Reshaping a minibinder against proteasome subunit beta

The starting design is a 74-residue minibinder with two helices, modelled against proteasome subunit beta.

Target sequence: MVASHGMTGMLGEDGIHIDMNHLKSGEVNLGTSIMAINFKDGVILGADSRTTTGAYIANRVTDKLTQVHDTIWCCRSGSAADTQAVADIVSYHLNMYSIVNNEPPSTQVAAALFQELCYENKDMLSAGIIIAGYDPRHGGQVYSIPLGGSLHKQAYSIGGSGSTYIYGYCDANWKENMTEEEGVEFVRGALREAIKWDGSSGGVIRMVVLTKNGAQRHLYLPDNGYTAPGRTN

Starting binder: SDEEDARNDEDLMELIAFMYRVAQAKLAAARAAGPSEDIERRIRSLLEYLPSLMRMYERVRRRLERRRARMARQ

Structure prediction before any mutation:
């Protein structure tokens, strides 16, 4: 009976329910700094950890990096509720499709499903999403879905309010086929700059390195640079 | 490639069709479960979702047809 306490915007099994007045009433803007890159052995996703309600910080340790399938992850920006709902729907259906077809979904199909959900519901959603995944045939792939629901395949993508401060950093430091160490430093450096200048971004830097060997999480504190896995704040 | 893009659209159509079948099964189950506020809310949710899935499917289908037409001219 506890699980049946209903809410608008039910879990991904039943689709998306968004209150039109809720969207218009100024739902929480995450003010996010997110990015994902291809590198030699896969993809790296990174994000800050701050969420806000208006001018106030609502959470300093938010996890904006969301797994939707074994080797497919996303970075979420915009409405926390909207993007979680979309990710839950995608995750549910990719898992069920994978079981029925006895085959993992491709990163491209996952990204396209995200796009169709965002586009179909764009008047009711505030969602900017980066999708990154790995499979042995295609290697790492990065896709972005800005507000409005278009779909773009990219070598790397940056998003959220903090991204406006790091176009120069990324342009100057990007190169193809980075090693894991180079890629981690690129993402960490970019997000440090975004957090430095964007008042809506902050907290810790969360990172996921995704390769043929699976996902490895990293956590970096604001003033220490690097922190061992499992430590926060 | 155009051929890889077409295959991905075909796969996406199959995925959306599967989503539609799952939603239909859930709607049937909710109707069979008898009335409650939670069940009524679930039914309304599913009845809004099914047409949305059909629109998504049709959009991808039209895109695939355009891709095939372009490929046939090559």
């Amino acid at each position: 009976m506890v699980a049946s306490h209903g809410m608008t915007g039910m879990l991904g099994e039943d689709g998306i329910h968004i209150d039109m007045n809720h969207l218009k009433s100024g739902e929480v803007n995450l003010g996010t700094s997110i990015m994902a890159i291809n590198f030699k052995d896969g993809v790296i996703l990174g994000a800050d950890s701050r969420t806000t309600t208006g001018a106030y910080i609502a959470n300093r340790v938010t996890d904006k990096l969301t797994q939707v399938h074994d080797t497919i992850w996303c970075c979420r920006s915009g409405s926390a509720a909207d993007t979680q709902a979309v990710a839950d729907i995608v995750s549910y259906h990719l898992n069920m499709y994978s079981i029925v077809n006895n085959e993992p979904p491709s990163t491209q199909v996952a990204a396209a499903l995200f796009q169709e959900l965002c586009y179909e519901n764009k008047d009711m959603l505030s969602a900017g999403i980066i999708i990154a995944g790995y499979d042995p045939r295609h290697g790492g792939q990065v896709y972005s879905i800005p507000l409005g629901g278009s779909l773009h395949k990219q070598a790397y993508s940056i998003g959220g309010s903090g991204s406006t401060y790091i176009y120069g950093y990324c342009d100057a430091n990007w190169k193809e086929n980075m090693t894991e160490e180079e890629g981690v430093e690129f993402v960490r450096g970019a997000l440090r700059e975004a957090i430095k200048w964007d008042g809506s971004s902050g907290g810790v830097i969360r990172m996921v390195v995704l390769t043929k060997n699976g996902a490895q999480r990293h956590l970096y504190l604001p003033d220490n640079g690097y922190t061992a896995p499992g430590r926060t704040n | 490639s155009d051929e890889e893009d077409a295959r991905n659209d075909e796969d996406l159509m199959e995925l959306i069709a599967f989503m539609y079948r799952v939603a239909q099964a859930k709607l049937a189950a909710a109707r069979a479960a008898g009335p409650s506020e939670d069940i009524e809310r679930r039914i309304r949710s599913l009845l809004e979702y099914l047409p949305s899935l059909m629109r998504m499917y049709e959009r991808v289908r039209r895109r695939l047809e355009r891709r095939r037409a372009r490929m046939a001219r090559q």

The binder's first helix lays Leu12, Leu15, Phe18 and Met19 on a helical patch of the target that includes His93, Met96, Tyr97, Val100, Ala112 and Leu113. Its second helix faces the target's Glu116 and Glu120 with Arg55, Arg59 and Arg63. Both helices also reach the target's stretch from Glu13 to His17.

Every structure and outcome here comes from a structural model, so the effects are plausible predictions that no experiment has checked. Each mutant is compared with the parent, the best design up to that point. Replacements always refer to the binder.

1. What does R7S+E48L do? The binder's Arg7 sits near a like charge, the target's Arg137, while Glu48 hydrogen-bonds to the target's His17 and rests against it. Result: The mutant underperforms in silico and is dropped. Neither new residue makes a steady contact, and the binder's Leu46 and Tyr49 lose their packing on the target's Asp14 and Gly15. Giving up the His17 bond may cost more than removing the repulsion gains.

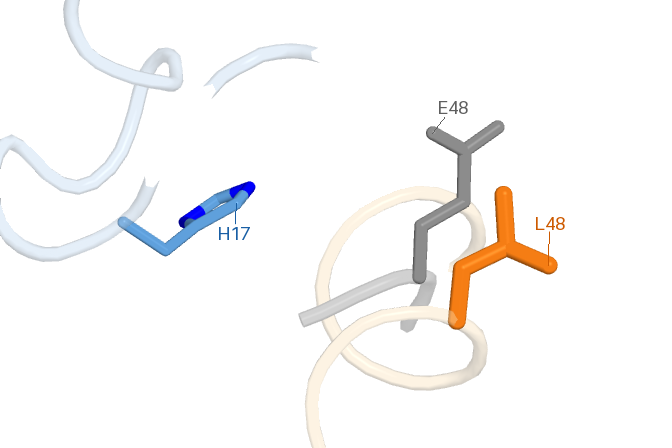
E48L beside the target's His17, with the old side chain in gray, the new one in orange and target residues in blue. In every panel, a dashed line is a polar contact in that particular model; some don't hold up in repeat predictions, and the text doesn't count them.

2. How does L12F fare? Leu12, on the first helix, lies against the target's Ala112 and Leu113. Result: The replacement is predicted to be very harmful, and the model cannot place the binder reliably. Phenylalanine is also hydrophobic, so its larger, rigid ring is the likely problem.

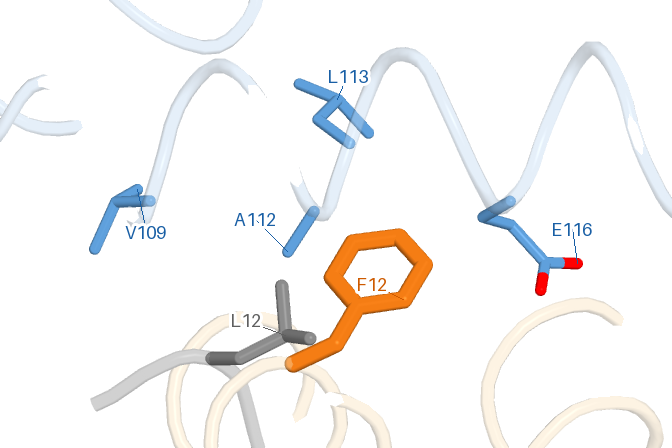
L12F with the target's Val109, Ala112, Leu113 and Glu116.

3. What happens with L15A+K26Y? On the first helix, Leu15 touches the target's His93, Tyr97 and Leu113, and Lys26 forms a salt bridge with its Glu13. Result: This pair underperforms badly in silico, with no dependable binding pose. Alanine could leave a hydrophobic cavity and tyrosine lacks lysine's charge, but their effects cannot be separated.

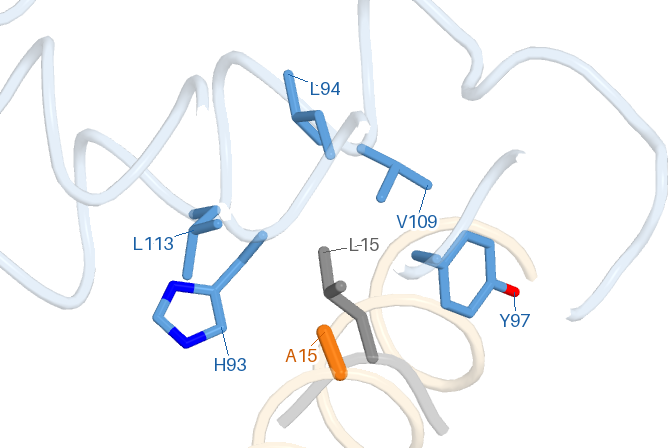
L15A, overlaid on the parent's pose, with the target's His93, Tyr97 and Leu113.

4. What about V22I+Y49R? Val22 only grazes the target's Tyr92, while Tyr49, on the second helix, leans on its Asp14 and Gly15. Result: The combination is predicted to be very harmful, and the binder's position becomes uncertain. Arginine may be a poor stand-in for an aromatic ring here, though the bulkier isoleucine could also contribute.

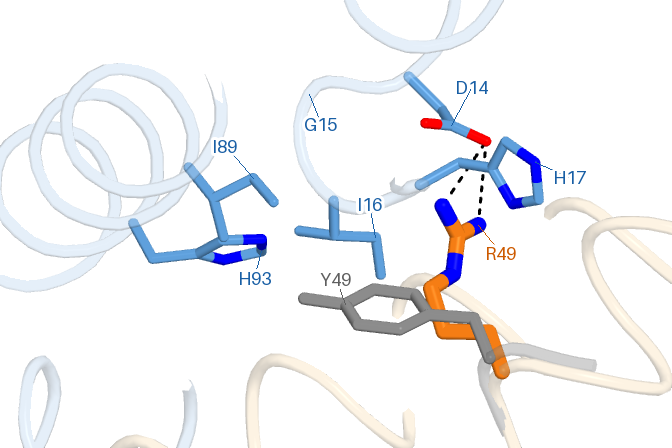
Y49R near the target's Asp14, Gly15, Ile89 and His93.

5. How does the interface respond to R55G? Arg55, on the second helix, lies along the target's Glu120 and forms a salt bridge with it. Result: The mutant greatly underperforms in silico, and no reliable complex emerges. Glycine offers neither charge nor side-chain packing, and it tends to destabilize helices. Any of these could matter.

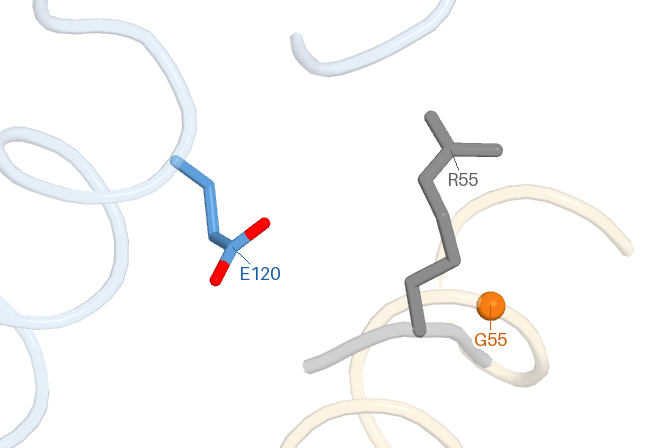
R55G opposite the target's Glu120.

6. What comes of D38L+V60I? On the second helix, Asp38 brushes the target's Gly6 and Met10, and Val60 sits against its Glu116. Result: Together they are predicted to be very harmful, leaving the docking unresolved. Isoleucine might crowd Glu116, but the old contacts do not readily explain so large a loss.

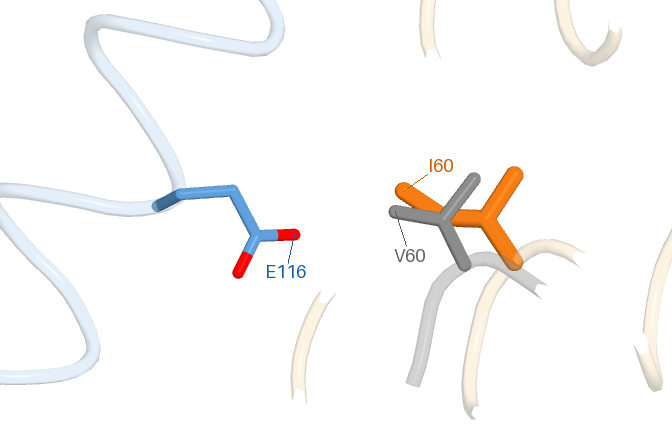
V60I next to the target's Glu116.

7. What does R55T do? This puts a short polar side chain where arginine pairs with the target's Glu120. Result: It underperforms by a wide margin in silico, without a trustworthy pose. Threonine, like glycine, lacks arginine's reach and charge, which suggests that the Glu120 pairing matters. Both are also poorer helix formers.

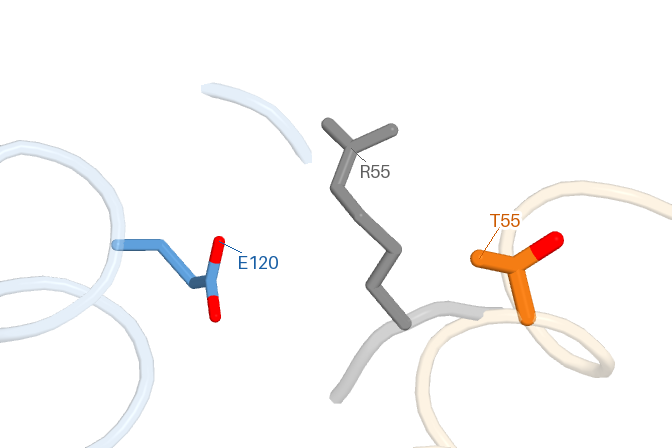
R55T facing the target's Glu120.

8. How does V22A+R41E compare? Val22 makes only glancing contact with the target's Tyr92, as Arg41 does with its Gly6. Result: The pair is predicted to be very harmful, and the model finds no convincing fit. Such faint contacts leave the loss unexplained, although a smaller side chain or a reversed charge could disturb the binder itself.

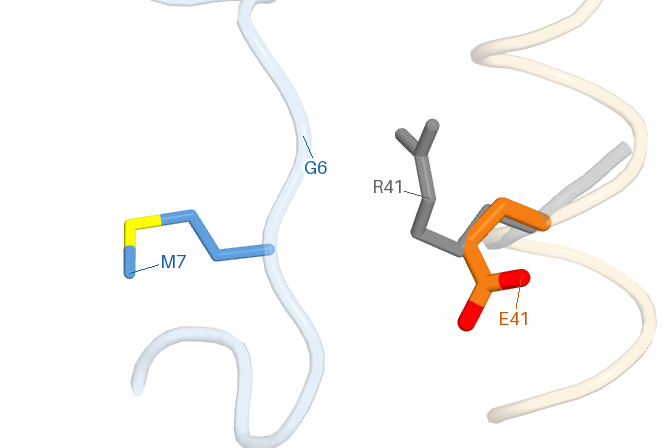
R41E, overlaid on the parent's pose, near the target's Gly6 and Met7.

9. What follows from F18Y+R55N? The binder's Phe18 nestles against the target's Met96, Tyr97 and Val100, and Arg55 pairs with its Glu120. Result: The mutant heavily underperforms in silico, with its placement in doubt. Losing Arg55 could be enough, given the earlier replacements there, so this says little about tyrosine at position 18.

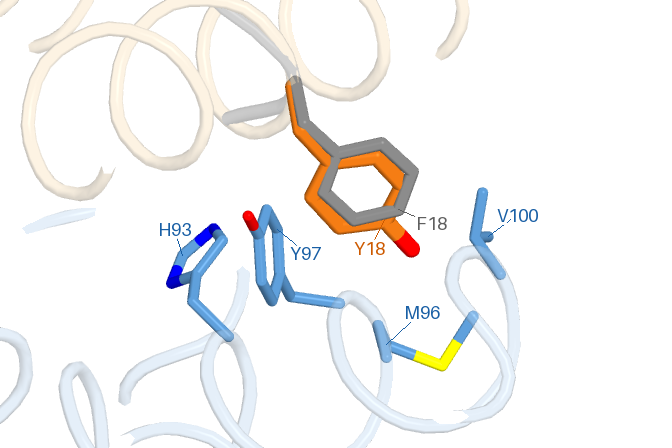
F18Y, overlaid on the parent's pose, with the target's Met96, Tyr97 and Val100.

10. What is the effect of D2E+K26Q? Asp2 has no steady contact with the target, while Lys26 lies against its Glu13 in a salt bridge. Result: The mutant outperforms the parent in silico and takes its place. Gln26 hydrogen-bonds to the backbone of the target's Asp14 and touches Ile16, while Glu2 stays free. The binder's Asn8 gains contact with the target's Val109, but its Phe18 loses Tyr97, and its Leu46 and Tyr49 lose Asp14. A neutral amide may suit this stretch of backbone, though neither replacement is tested alone.

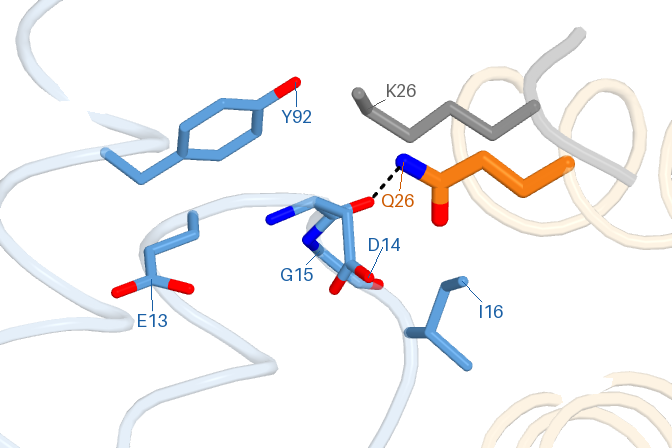
K26Q with the target's Glu13, Asp14 and Ile16.

11. How does the new parent take N8H? Asn8, early in the first helix, touches the target's Gln108 and Val109 and hydrogen-bonds to the Val109 backbone. Result: The replacement is predicted to be very harmful. His8 touches and hydrogen-bonds to Gln108 but loses Val109. The binder's Asp5 also loses a bond to Gln108 and its Leu12 slips off Val109, although its Phe18 regains Tyr97. The ring probably cannot sit as close as the small amide does.

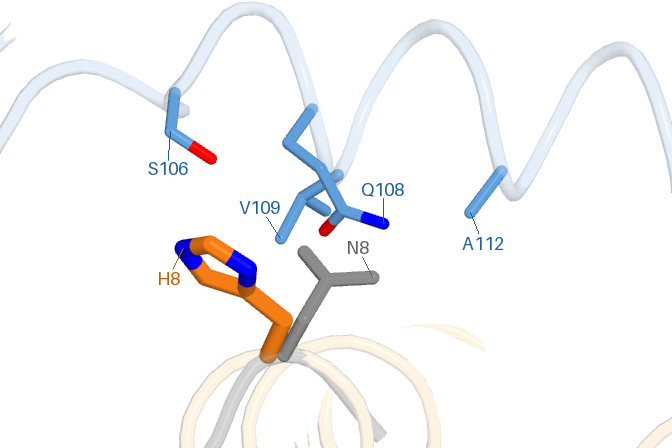
N8H beside the target's Gln108 and Val109.

12. What does Q24E+S52M bring? Gln24 makes no lasting target contact, while Ser52, on the second helix, touches and hydrogen-bonds to the target's Glu120. Result: The pair is predicted to be helpful and is carried forward. Met52 lies against Glu120 without the hydrogen bond, and Glu24 remains off the interface. The binder's Phe18 recovers contact with the target's Tyr97, and its Arg59 now packs against Glu120 too. Methionine may fill the space better and favor the helix, though Glu24 could help indirectly.

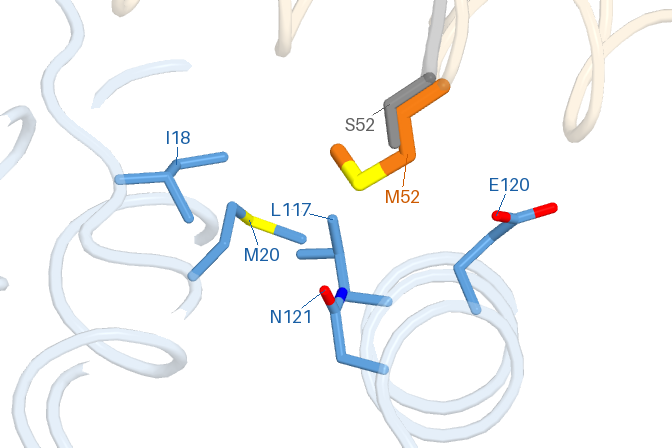
S52M with the target's Ile18, Leu117 and Glu120.

13. How does D11F+L12Y turn out? Asp11 skims the target's Val109, and Leu12 rests on its Ala112 and Leu113. Result: The mutant underperforms severely in silico, and the model settles on no clear pose. This agrees with L12F in suggesting little room for a ring at position 12, though Phe11 may add to the loss.

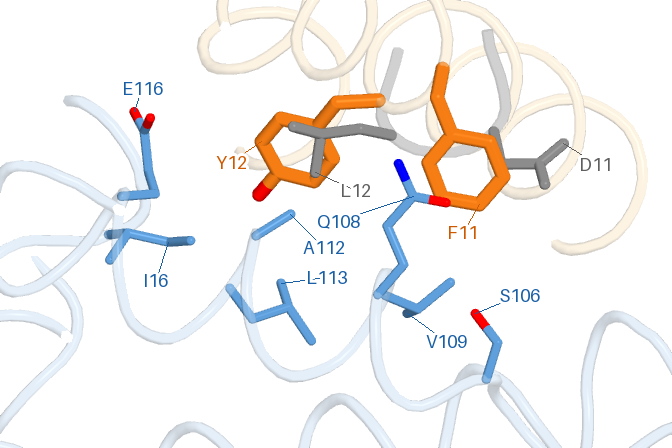
D11F+L12Y with the target's Val109, Ala112 and Leu113.

14. What happens with L15E+R63L? Leu15 contacts the target's Tyr97 and Leu113, and Arg63 forms a salt bridge with its Glu116. Result: The pair is predicted to be very harmful, with no credible docking. It puts a charge on a hydrophobic patch and removes one opposite an acid, and either could be responsible.

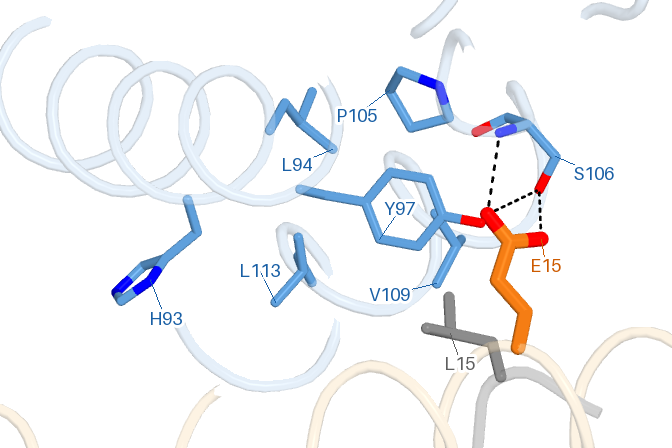
L15E among the target's His93, Tyr97 and Leu113.

15. What difference does Y49F make? In the current parent, the binder's Tyr49 rests on the target's Ile18, and this replacement removes only its hydroxyl. Result: The mutant outperforms in silico and becomes the parent. Phe49 lies against the target's Met10 instead, while the binder's Asp5 loses its bond to Gln108. A fully nonpolar ring probably suits these hydrophobic surroundings better.

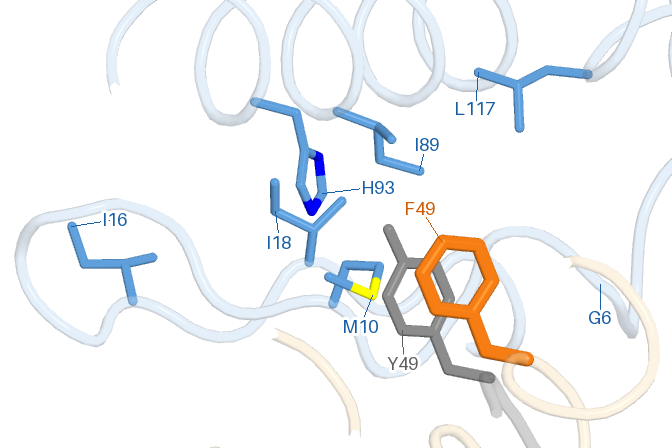
Y49F with the target's Met10, Ile16 and Ile18.

16. How does R41K+R63H fare? Arg41 now lightly touches the target's His17, and Arg63 pairs with its Glu116. Result: The combination is predicted to be very harmful, gives no secure pose and is dropped. Lysine keeps its positive charge while histidine is shorter and mostly neutral, so a lost Glu116 salt bridge is the likelier cause.

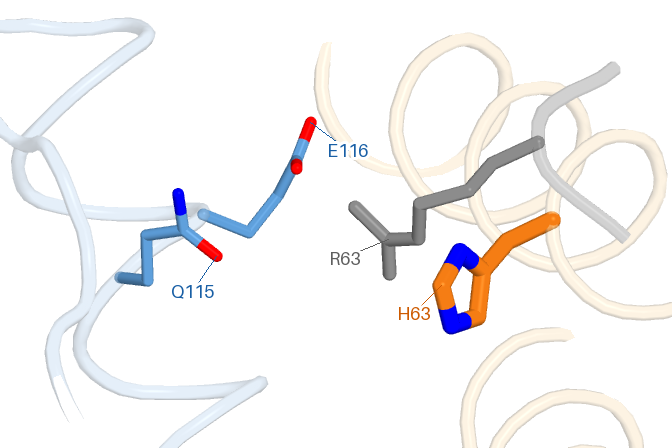
R63H near the target's Gln115 and Glu116.

The best design is mutant 15, carrying D2E+Q24E+K26Q+Y49F+S52M. It far outperforms the starting design in silico, and its interface is predicted with confidence.

Final binder: SEEEDARNDEDLMELIAFMYRVAEAQLAAARAAGPSEDIERRIRSLLEFLPMLMRMYERVRRRLERRRARMARQ

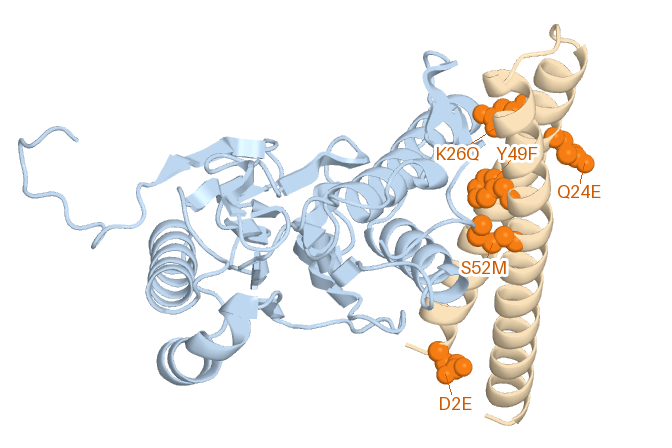
The final complex, with the target in pale blue, the binder in pale orange and the side chains that differ from the start as orange spheres.

What does this target want from a binder? On the first helix, the predictions favor hydrophobic side chains at Leu12, Leu15, Phe18, Met19 and Val22, covering the target's His93, Met96, Tyr97, Val100, Ala112 and Leu113. They also favor a small amide, Asn8, beside the target's Gln108. Gln26 arrives in a helpful pair but has no steady contact in the final model, so its role is less certain.

On the second helix, they favor long, positive side chains at Arg55, Arg59 and Arg63 opposite the target's Glu116 and Glu120, with Met52, Met56 and Val60 packed alongside. A nonpolar ring, Phe49, is preferred against the target's Met10.

The clearest things to avoid in these models are an aromatic ring at binder position 12, histidine at 8 and a short, uncharged residue at 55. Shrinking or charging Leu15 and replacing Arg63 also look risky, though that evidence comes only from paired replacements.